Student: The target is a transcriptional regulator from Curtobacterium, the AbiEi antitoxin of a type IV TA system.

Target sequence: MERLTLTRTPADDAAARARRRRLRTGEHVRVGYGITTSAEAFEAASEATRHRARIDAVTARSRPGLIVSHQSAVVMHGLPWFGPLPERVLLTDPTRDRSQRLRFSDKVPALGRTVGAVDIDGVRTTDLVETAVDIALRCDRGHAIVVLDAVLRQGVERQVLVAALDRRPVRRGKARASRLIGIADARTESPGESLTNLVVHDLGLPTPVLQHEFSLGGHVVARVDFWFPEQGVVVEFDGLAKYRDRALRGGRSADQVIVDEKLREDAVRFFPEVERVARATWRDVMPGGRAPQILARAGLPVPRGVDRTPSW

Starting minibinder: MSLFERADDAFDDIVDGNPENLVSDGEDYPDNYDDRAEPFYSSDDGEYEARVYYKGKKYIYRLR

Computed backbone of the complex, before any changes:
């Protein structure tokens, strides 16, 4: 992940005046006490890169023993996150029994437990298990399932997450977090697939085969996100970013990506067991979206009267 | 400017070594405190000030 350059301690009076001028003119933005960065670079950066700059600024001014946690740990681990990140850096404080909001950070109490932590680039951060459970307890189901799936993909066992959740001293949110850990699936490969899988579970649909491979003559011809063998239905999450983002296109033009996706769909439809191929976009799988209608039209047994994606 | 932004400027003054608004010189403070600036109203001085914690010391600066 790219890191923004931070201005911390001016070397002399001239450098100090320059920093004050850059703040006054808007050439720099403040990210921590006595810490600034280029406004242009900050604005152009990804959400994760901006938040990493905030983490670096906050930890530079924090006492030893604080542990970067929650969404800030998601950034430190390179775990997937969609949409905005908090402006304040999240820190777990092993010495406190109450939350504390500061200028650039929020401190969360450990409530007497030992917090599993690792060092990432010199920054004490909650380990994958602690991070996943923090997110499952604190965030909406959409963001939580995305992080849980990613943590399972990294080899964390489900039973470890369940045990860690059980050891948390709080009661609020545990039942919801426990259900999410049960839904989470290491076979999803993107946030969109995670959200699609959440919809499948929320609608009570038959259990799909994730990442199913269709083969011909011993060769894998296509791999699909979700396969419902009893209904003959393939469901694909279709992220528009693959058509617009040059990096995700792998050097192909937008037109070439469209052609390649069409050829892949034709290959899947070649198989006689495939009755229907359905595609869902971000808008479809987000709360209030049309995923239930799309899945019903494909022949999946969506409950009567459910035509919109459930809220998180 | 908000009180919090004015306290940010007081923190910059400590880092920059600028004593213009310094009310109280650095007192020793526990190493386990974060570096930060907190605005407050001083009844003794009749003004808004900031407590600035920096590298184990506590300073008081006047806010304008």
């Amino acid at each position: 992940m790219e890191r923004l350059t931070l201005t911390r301690t001016p070397a002399d009076d001239a450098a100090a005046r320059a920093r004050r001028r850059r703040l006054r003119t808007g050439e720099h933005v403040r990210v921590g006490y006595g810490i600034t960065t280029s406004a242009e670079a900050f604005e152009a950066a990804s959400e994760a890169t901006r938040h990493r700059a905030r983490i670096d600024a906050v930890t530079a001014r924090s006492r030893p023993g604080l542990i970067v946690s929650h969404q800030s740990a998601v950034v430190m681990h390179g775990l997937p996150w969609f949409g905005p990140l908090p402006e304040r850096v999240l820190l777990t404080d092993p010495t406190r029994d109450r939350s504390q909001r500061l200028r650039f950070s929020d401190k969360v109490p450990a409530l007497g437990r030992t917090v599993g932590a690792v060092d990432i680039d010199g920054v004490r951060t909650t380990d994958l298990v602690e991070t996943a459970v923090d997110i499952a307890l604190r965030c909406d189901r959409g963001h939580a399932i995305v992080v849980l799936d990613a943590v399972l993909r990294q080899g964390v066992e489900r039973q470890v997450l369940v045990a860690a959740l059980d050891r948390r001293p709080v009661r609020r949110g545990k039942a919801r977090a426990s259900r999410l850990i049960g839904i989470a699936d290491a076979r999803t490969e993107s946030p969109g697939e995670s959200l699609t899988n959440l919809v499948v579970h929320d609608l009570g649909l038959p259990t799909p085969v994730l990442q199913h491979e269709f083969s011909l003559g011993g060769h894998v011809v296509a791999r699909v996100d979700f396969w419902f063998p009893e209904q003959g239905v393939v469901v694909e999450f279709d992220g528009l970013a693959k058509y617009r983002d040059r990096a995700l296109r792998g050097g192909r033009s937008a037109d070439q990506v469209i052609v390649d996706e069409k050829l892949r769909e034709d290959a899947v439809r070649f198989f006689p067991e495939v009755e229907r191929v359905a595609r869902a976009t971000w808008r479809d799988v987000m709360p209030g979206g049309r995923a239930p209608q799309i899945l019903a039209r494909a022949g999946l047994p969506v409950p009567r009267g459910v035509d919109r994606t459930p809220s998180w | 400017m908000s009180l919090f932004e004015r306290a940010d400027d007081a923190f910059d003054d400590i880092v920059d070594g600028n004593p213009e608004n310094l009310v109280s010189d650095g007192e020793d403070y526990p190493d386990n405190y974060d570096d930060r600036a907190e605005p407050f109203y001083s009844s003794d001085d009749g003004e808004y000030e900031a407590r600035v914690y920096y590298k184990g010391k506590k300073y008081i600066y006047r806010l304008r």

Tutor: All the structures and binding changes we discuss are computed predictions, not experimental observations.

Student: What happens with D12Q and Y33H in the binder?

Tutor: This variant comes out behind in the prediction, so the starting design remains our template, the best design so far. Binder D12, in the first helix, forms salt bridges with target R19 and R30, while binder Y33, in a loop, only grazes target R63. The variant has no reliable pose. Losing the charge may hurt, but the mutations' effects cannot be separated.

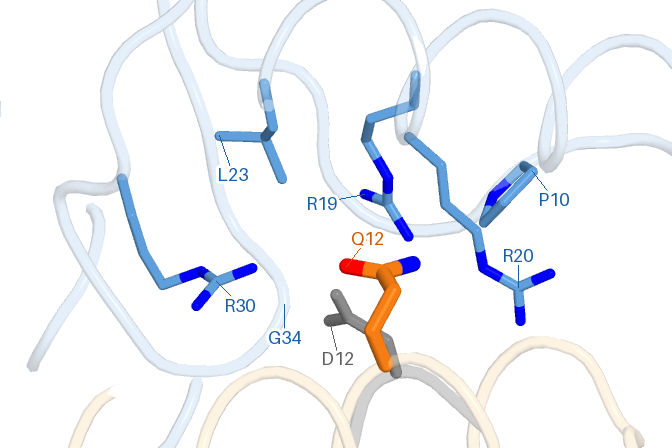
D12Q near target R19, R20 and R30, with the old side chain gray, the new one orange and target residues blue. Dashes in these pictures mark polar contacts in a single prediction; the description keeps to bonds found in a majority of the models.

Student: What about D8A?

Tutor: It falls far behind. Binder D8, in the first helix, rests against target R30 and pairs with the charges of R30 and R103. Alanine cannot form those salt bridges, which may matter in this template, though the variant cannot be placed with confidence.

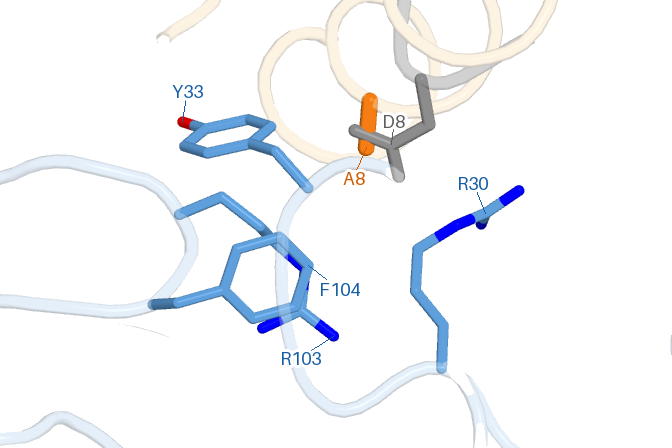
D8A beside target R30, Y33, R103 and F104.

Student: And D16A?

Tutor: That comes out far ahead in the prediction and becomes the template. Binder D16 lies against target A16 and forms salt bridges with R19 and R20, whereas the alanine only brushes target P10 through D13 and A16. Elsewhere, binder D9 gains a salt bridge with target R20 and binder D12 a hydrogen bond to target T9, while binder N32 loses its backbone hydrogen bond to target R63. Perhaps the small, neutral side chain lets the helix settle better beside the target's acidic D12 and D13.

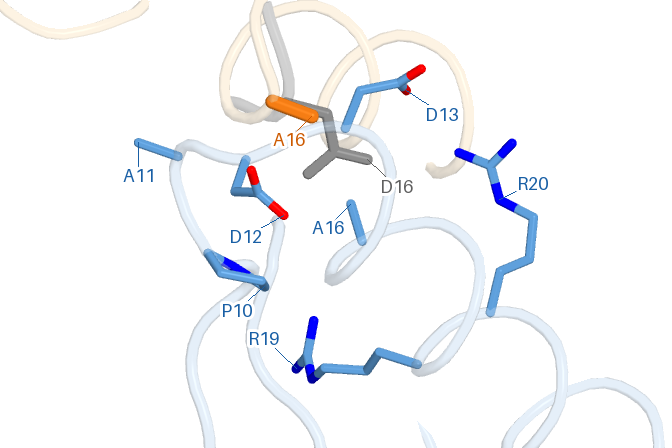
D16A among target P10 through D13, A16, R19 and R20.

Student: How does D34T fare?

Tutor: The prediction puts it far behind. In the binder's loop, D34 hydrogen-bonds to the backbone of target R63 and forms a salt bridge with K107. Threonine gives up both and simply sits against target S62, suggesting that the carboxylate anchors this loop.

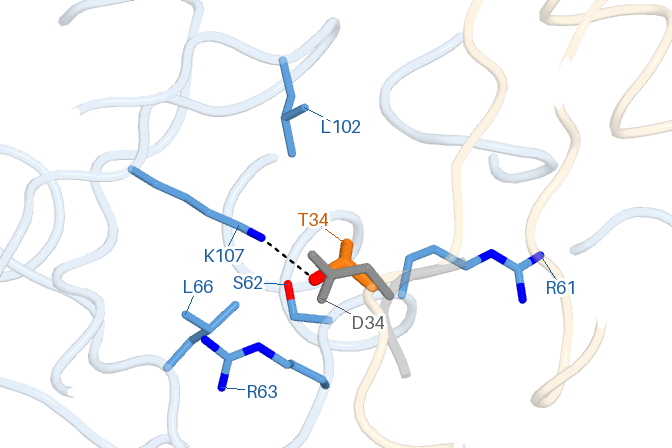
D34T with target S62, R63 and K107.

Student: What does N32D do?

Tutor: It comes out about level and is not kept. Binder N32 has no persistent target contact in this template. The aspartate makes a backbone hydrogen bond to target R63, but binder R36 now lies near the similarly positive target K107, which might offset the gain.

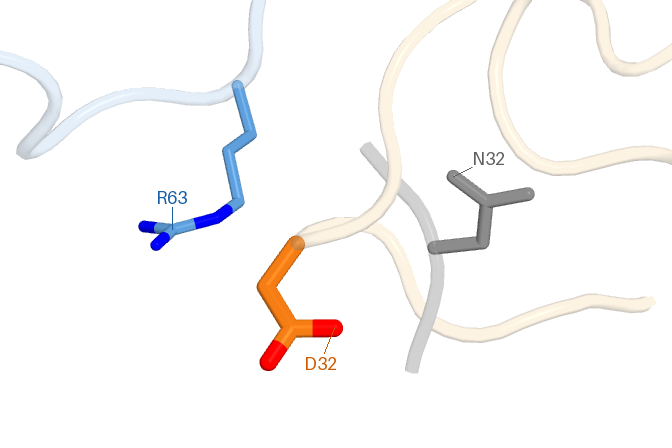
N32D near target R63, with the old binder laid onto the new pose.

Student: And Y33E in the binder?

Tutor: The prediction is essentially unchanged, and the template stays. Tyrosine and glutamate both just skim target R63, so the added charge apparently finds no firm partner.

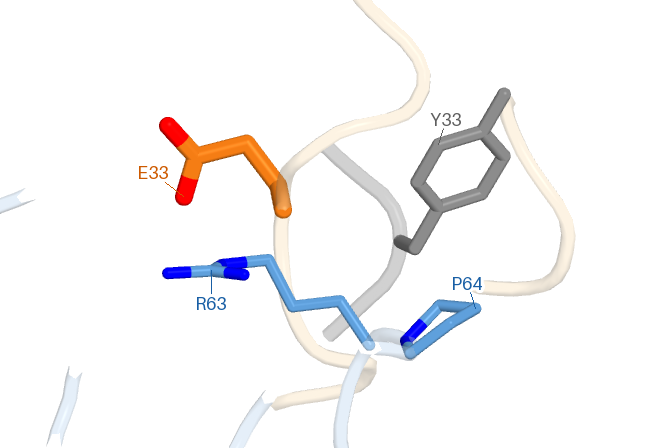
Binder Y33E beside target R63 and P64.

Student: What about F11I together with D13H?

Tutor: The pair lands far behind, without a dependable pose. In the template, binder F11 nestles against target Y33, G34 and R61, and binder D13 forms a salt bridge with target R20. Losing the aromatic ring, the negative charge or both could be responsible.

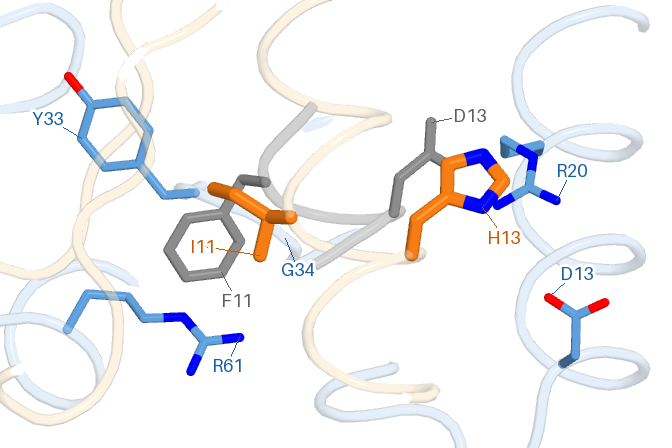
F11I and D13H with target D13, R20, Y33, G34 and R61.

Student: How do F4L and F11Y do?

Tutor: They come out behind in the prediction. Leucine at helix position 4 leans on target R103 as phenylalanine does. Tyrosine at 11 keeps the ring's contacts and adds a hydrogen bond to target R61. These contacts do not explain the setback.

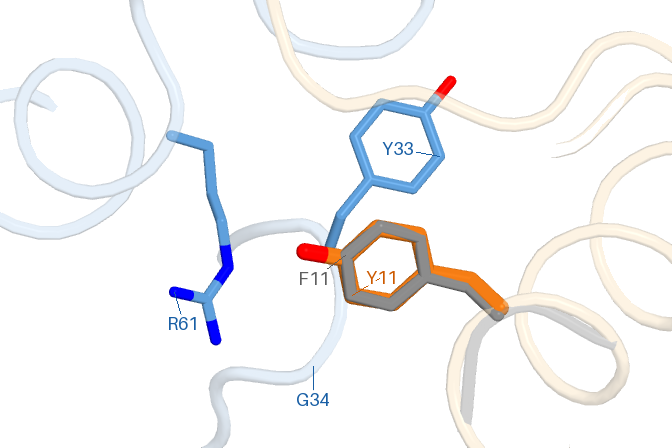
F11Y against target Y33, G34 and R61.

Student: What if the binder carries D8M, D9Q and Y33L?

Tutor: That variant finishes behind the template. Methionine lies against target R30, Y33 and F104 but loses the salt bridges to R30 and R103. Glutamine still touches target R20, without D9's backbone hydrogen bond to it or its salt bridges to R20 and R30. Leucine, like tyrosine, hardly reaches target R63, and binder N32 regains its backbone bond there. Removing neighboring acids from an arginine-rich patch is a plausible cost.

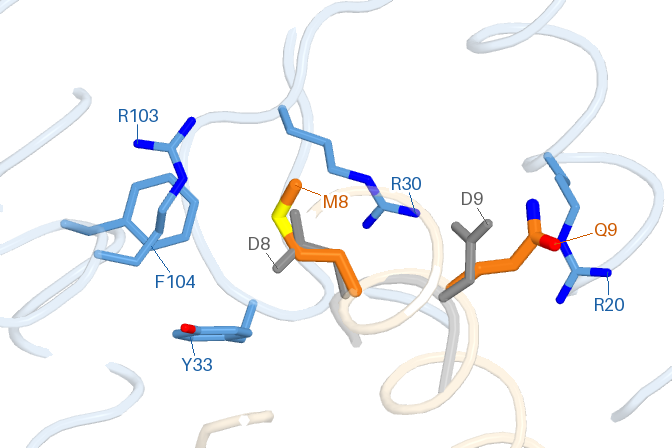
D8M and D9Q with target R20, R30, Y33, R103 and F104.

Student: What does D8A do now that the template carries D16A?

Tutor: It comes out roughly even, so the template stays. Alanine loses the aspartate's salt bridges and fits against target R30 and Y33. Binder E5 now pairs with target R30 and R103, and binder D9 with target R24. This compensation may explain why a mutation so costly in the starting design is tolerated here.

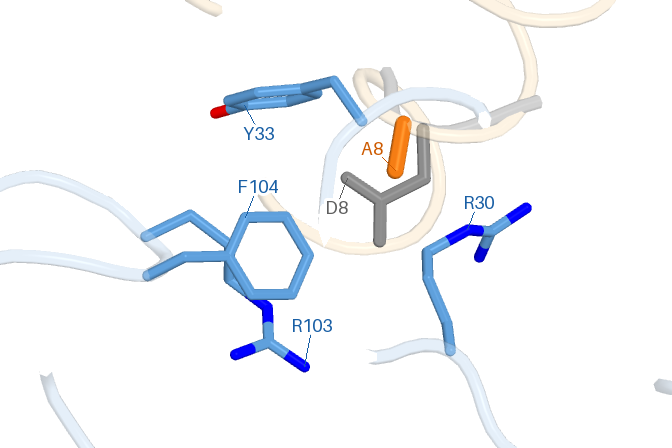
D8A with target R30, Y33, R103 and F104.

Student: And D8A combined with binder Y33E and D35E?

Tutor: This variant comes out ahead in the prediction, and all three mutations enter the template. Binder A8 again meets target R30 and Y33, with E5 taking over the salt bridges, and binder E33 only grazes target R63. Binder E35 keeps the aspartate's backbone hydrogen bond, packing and salt bridge with target R61. Binder R64 is also no longer close to target R20, possibly easing repulsion. D8A and Y33E are each about neutral on the same template, but D35E is never tried alone, so the gain could come from it or from the combination.

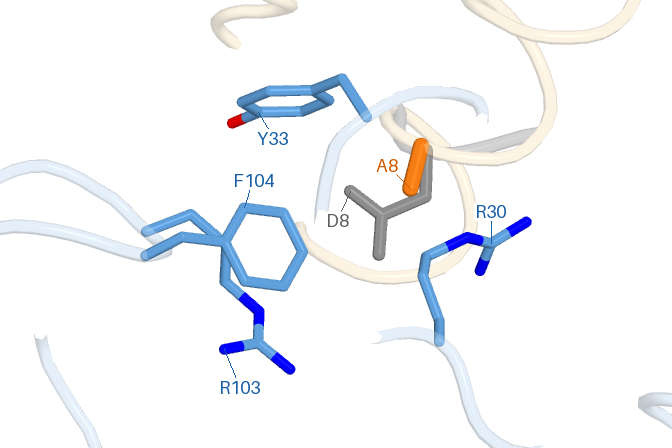
D8A shown among target R30, Y33, R103 and F104.

Student: How about E5D, F11Y and N32T?

Tutor: Together they fall behind. The shorter acid at binder position 5 keeps its salt bridge with target R103 but loses R30. Binder Y11 again adds a hydrogen bond to target R61, and T32 turns a glancing contact with target R63 into a backbone hydrogen bond. Reduced reach at position 5 or the extra hydroxyl at 11 might be the cost, but neither is isolated.

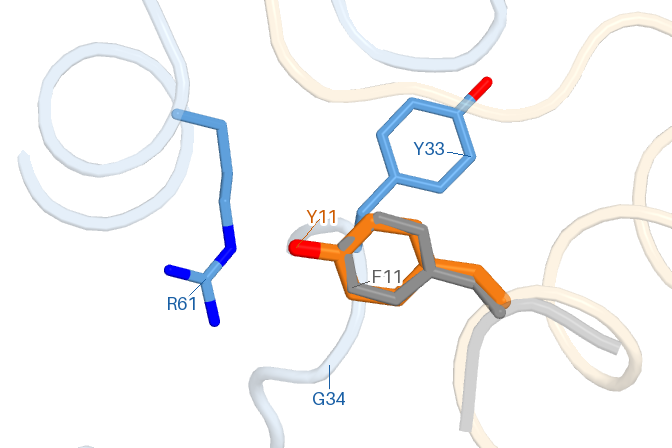
F11Y beside target Y33, G34 and R61.

Student: What comes of D9N, E35S and Y54Q?

Tutor: They come out far behind in the prediction. In the template, binder D9 forms salt bridges with target R20 and R30, and binder E35 with target R61, which binder Y54 just brushes from a strand. The variant has no trustworthy pose, so blaming the lost acids is only an inference.

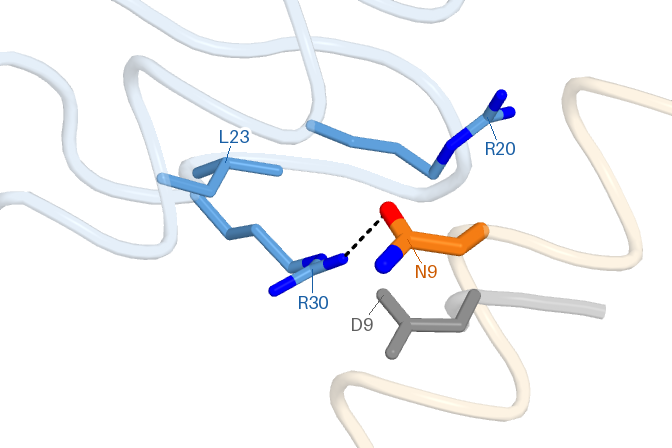
D9N near target R20, L23 and R30.

Student: And F4E with N32D?

Tutor: The prediction puts this pair ahead, and it becomes the template. Glutamate at binder position 4 still lies along target R103 and adds a salt bridge that phenylalanine cannot make. Position 32 only skims target R63 before and after, while binder D12 gains a hydrogen bond to the backbone of target G34. The new charge pair is a likely contributor, since N32D alone is level on an earlier template, but F4E is not tested separately.

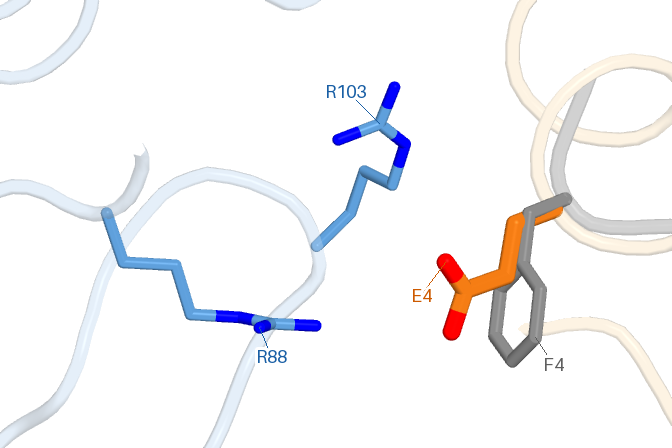
F4E with target R88 and R103.

Student: Which design is best overall?

Tutor: The one carrying F4E, D8A, D16A, N32D, Y33E and D35E. It comes out far ahead of the start in the prediction, with a confidently modelled interface.

Its sequence: MSLEERAADAFDDIVAGNPENLVSDGEDYPDDEDERAEPFYSSDDGEYEARVYYKGKKYIYRLR

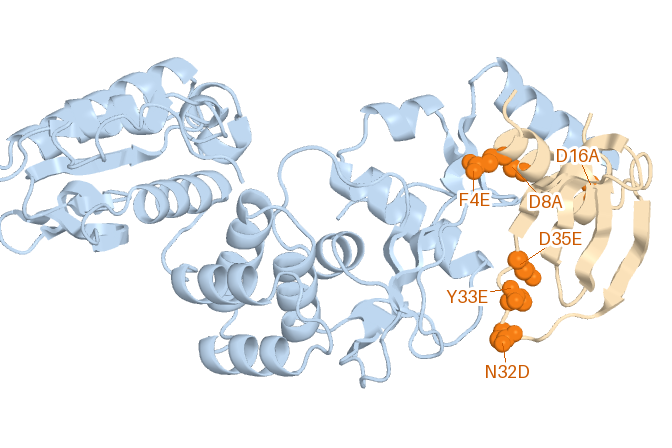
The whole final complex, with the target pale blue, the binder pale orange and side chains that differ from the start as orange spheres.

Student: So what does this target want from a binder?

Tutor: The predictions favor an acidic helix facing the target's arginines: binder E4 and E5 toward R103, binder E5, D9 and D12 toward R30, and binder D9 and D13 toward R20. They favor alanine over aspartate at binder position 16, and tolerate it at 8 when E5 takes over the salt bridges. Binder F11 supplies a nonpolar ring against target Y33, G34 and R61, while binder R36 and A37 meet target Y33 from a strand.

In the binder's loop, they favor aspartate at 34, for target K107 and the R63 backbone, and an acid at 35 for target R61. Positions 32 and 33 seem less demanding.

The predictions argue against threonine at 34 and, less certainly because the mutations come in groups, against replacing binder F11, shortening E5 or neutralizing positions 9, 12, 13 and 35.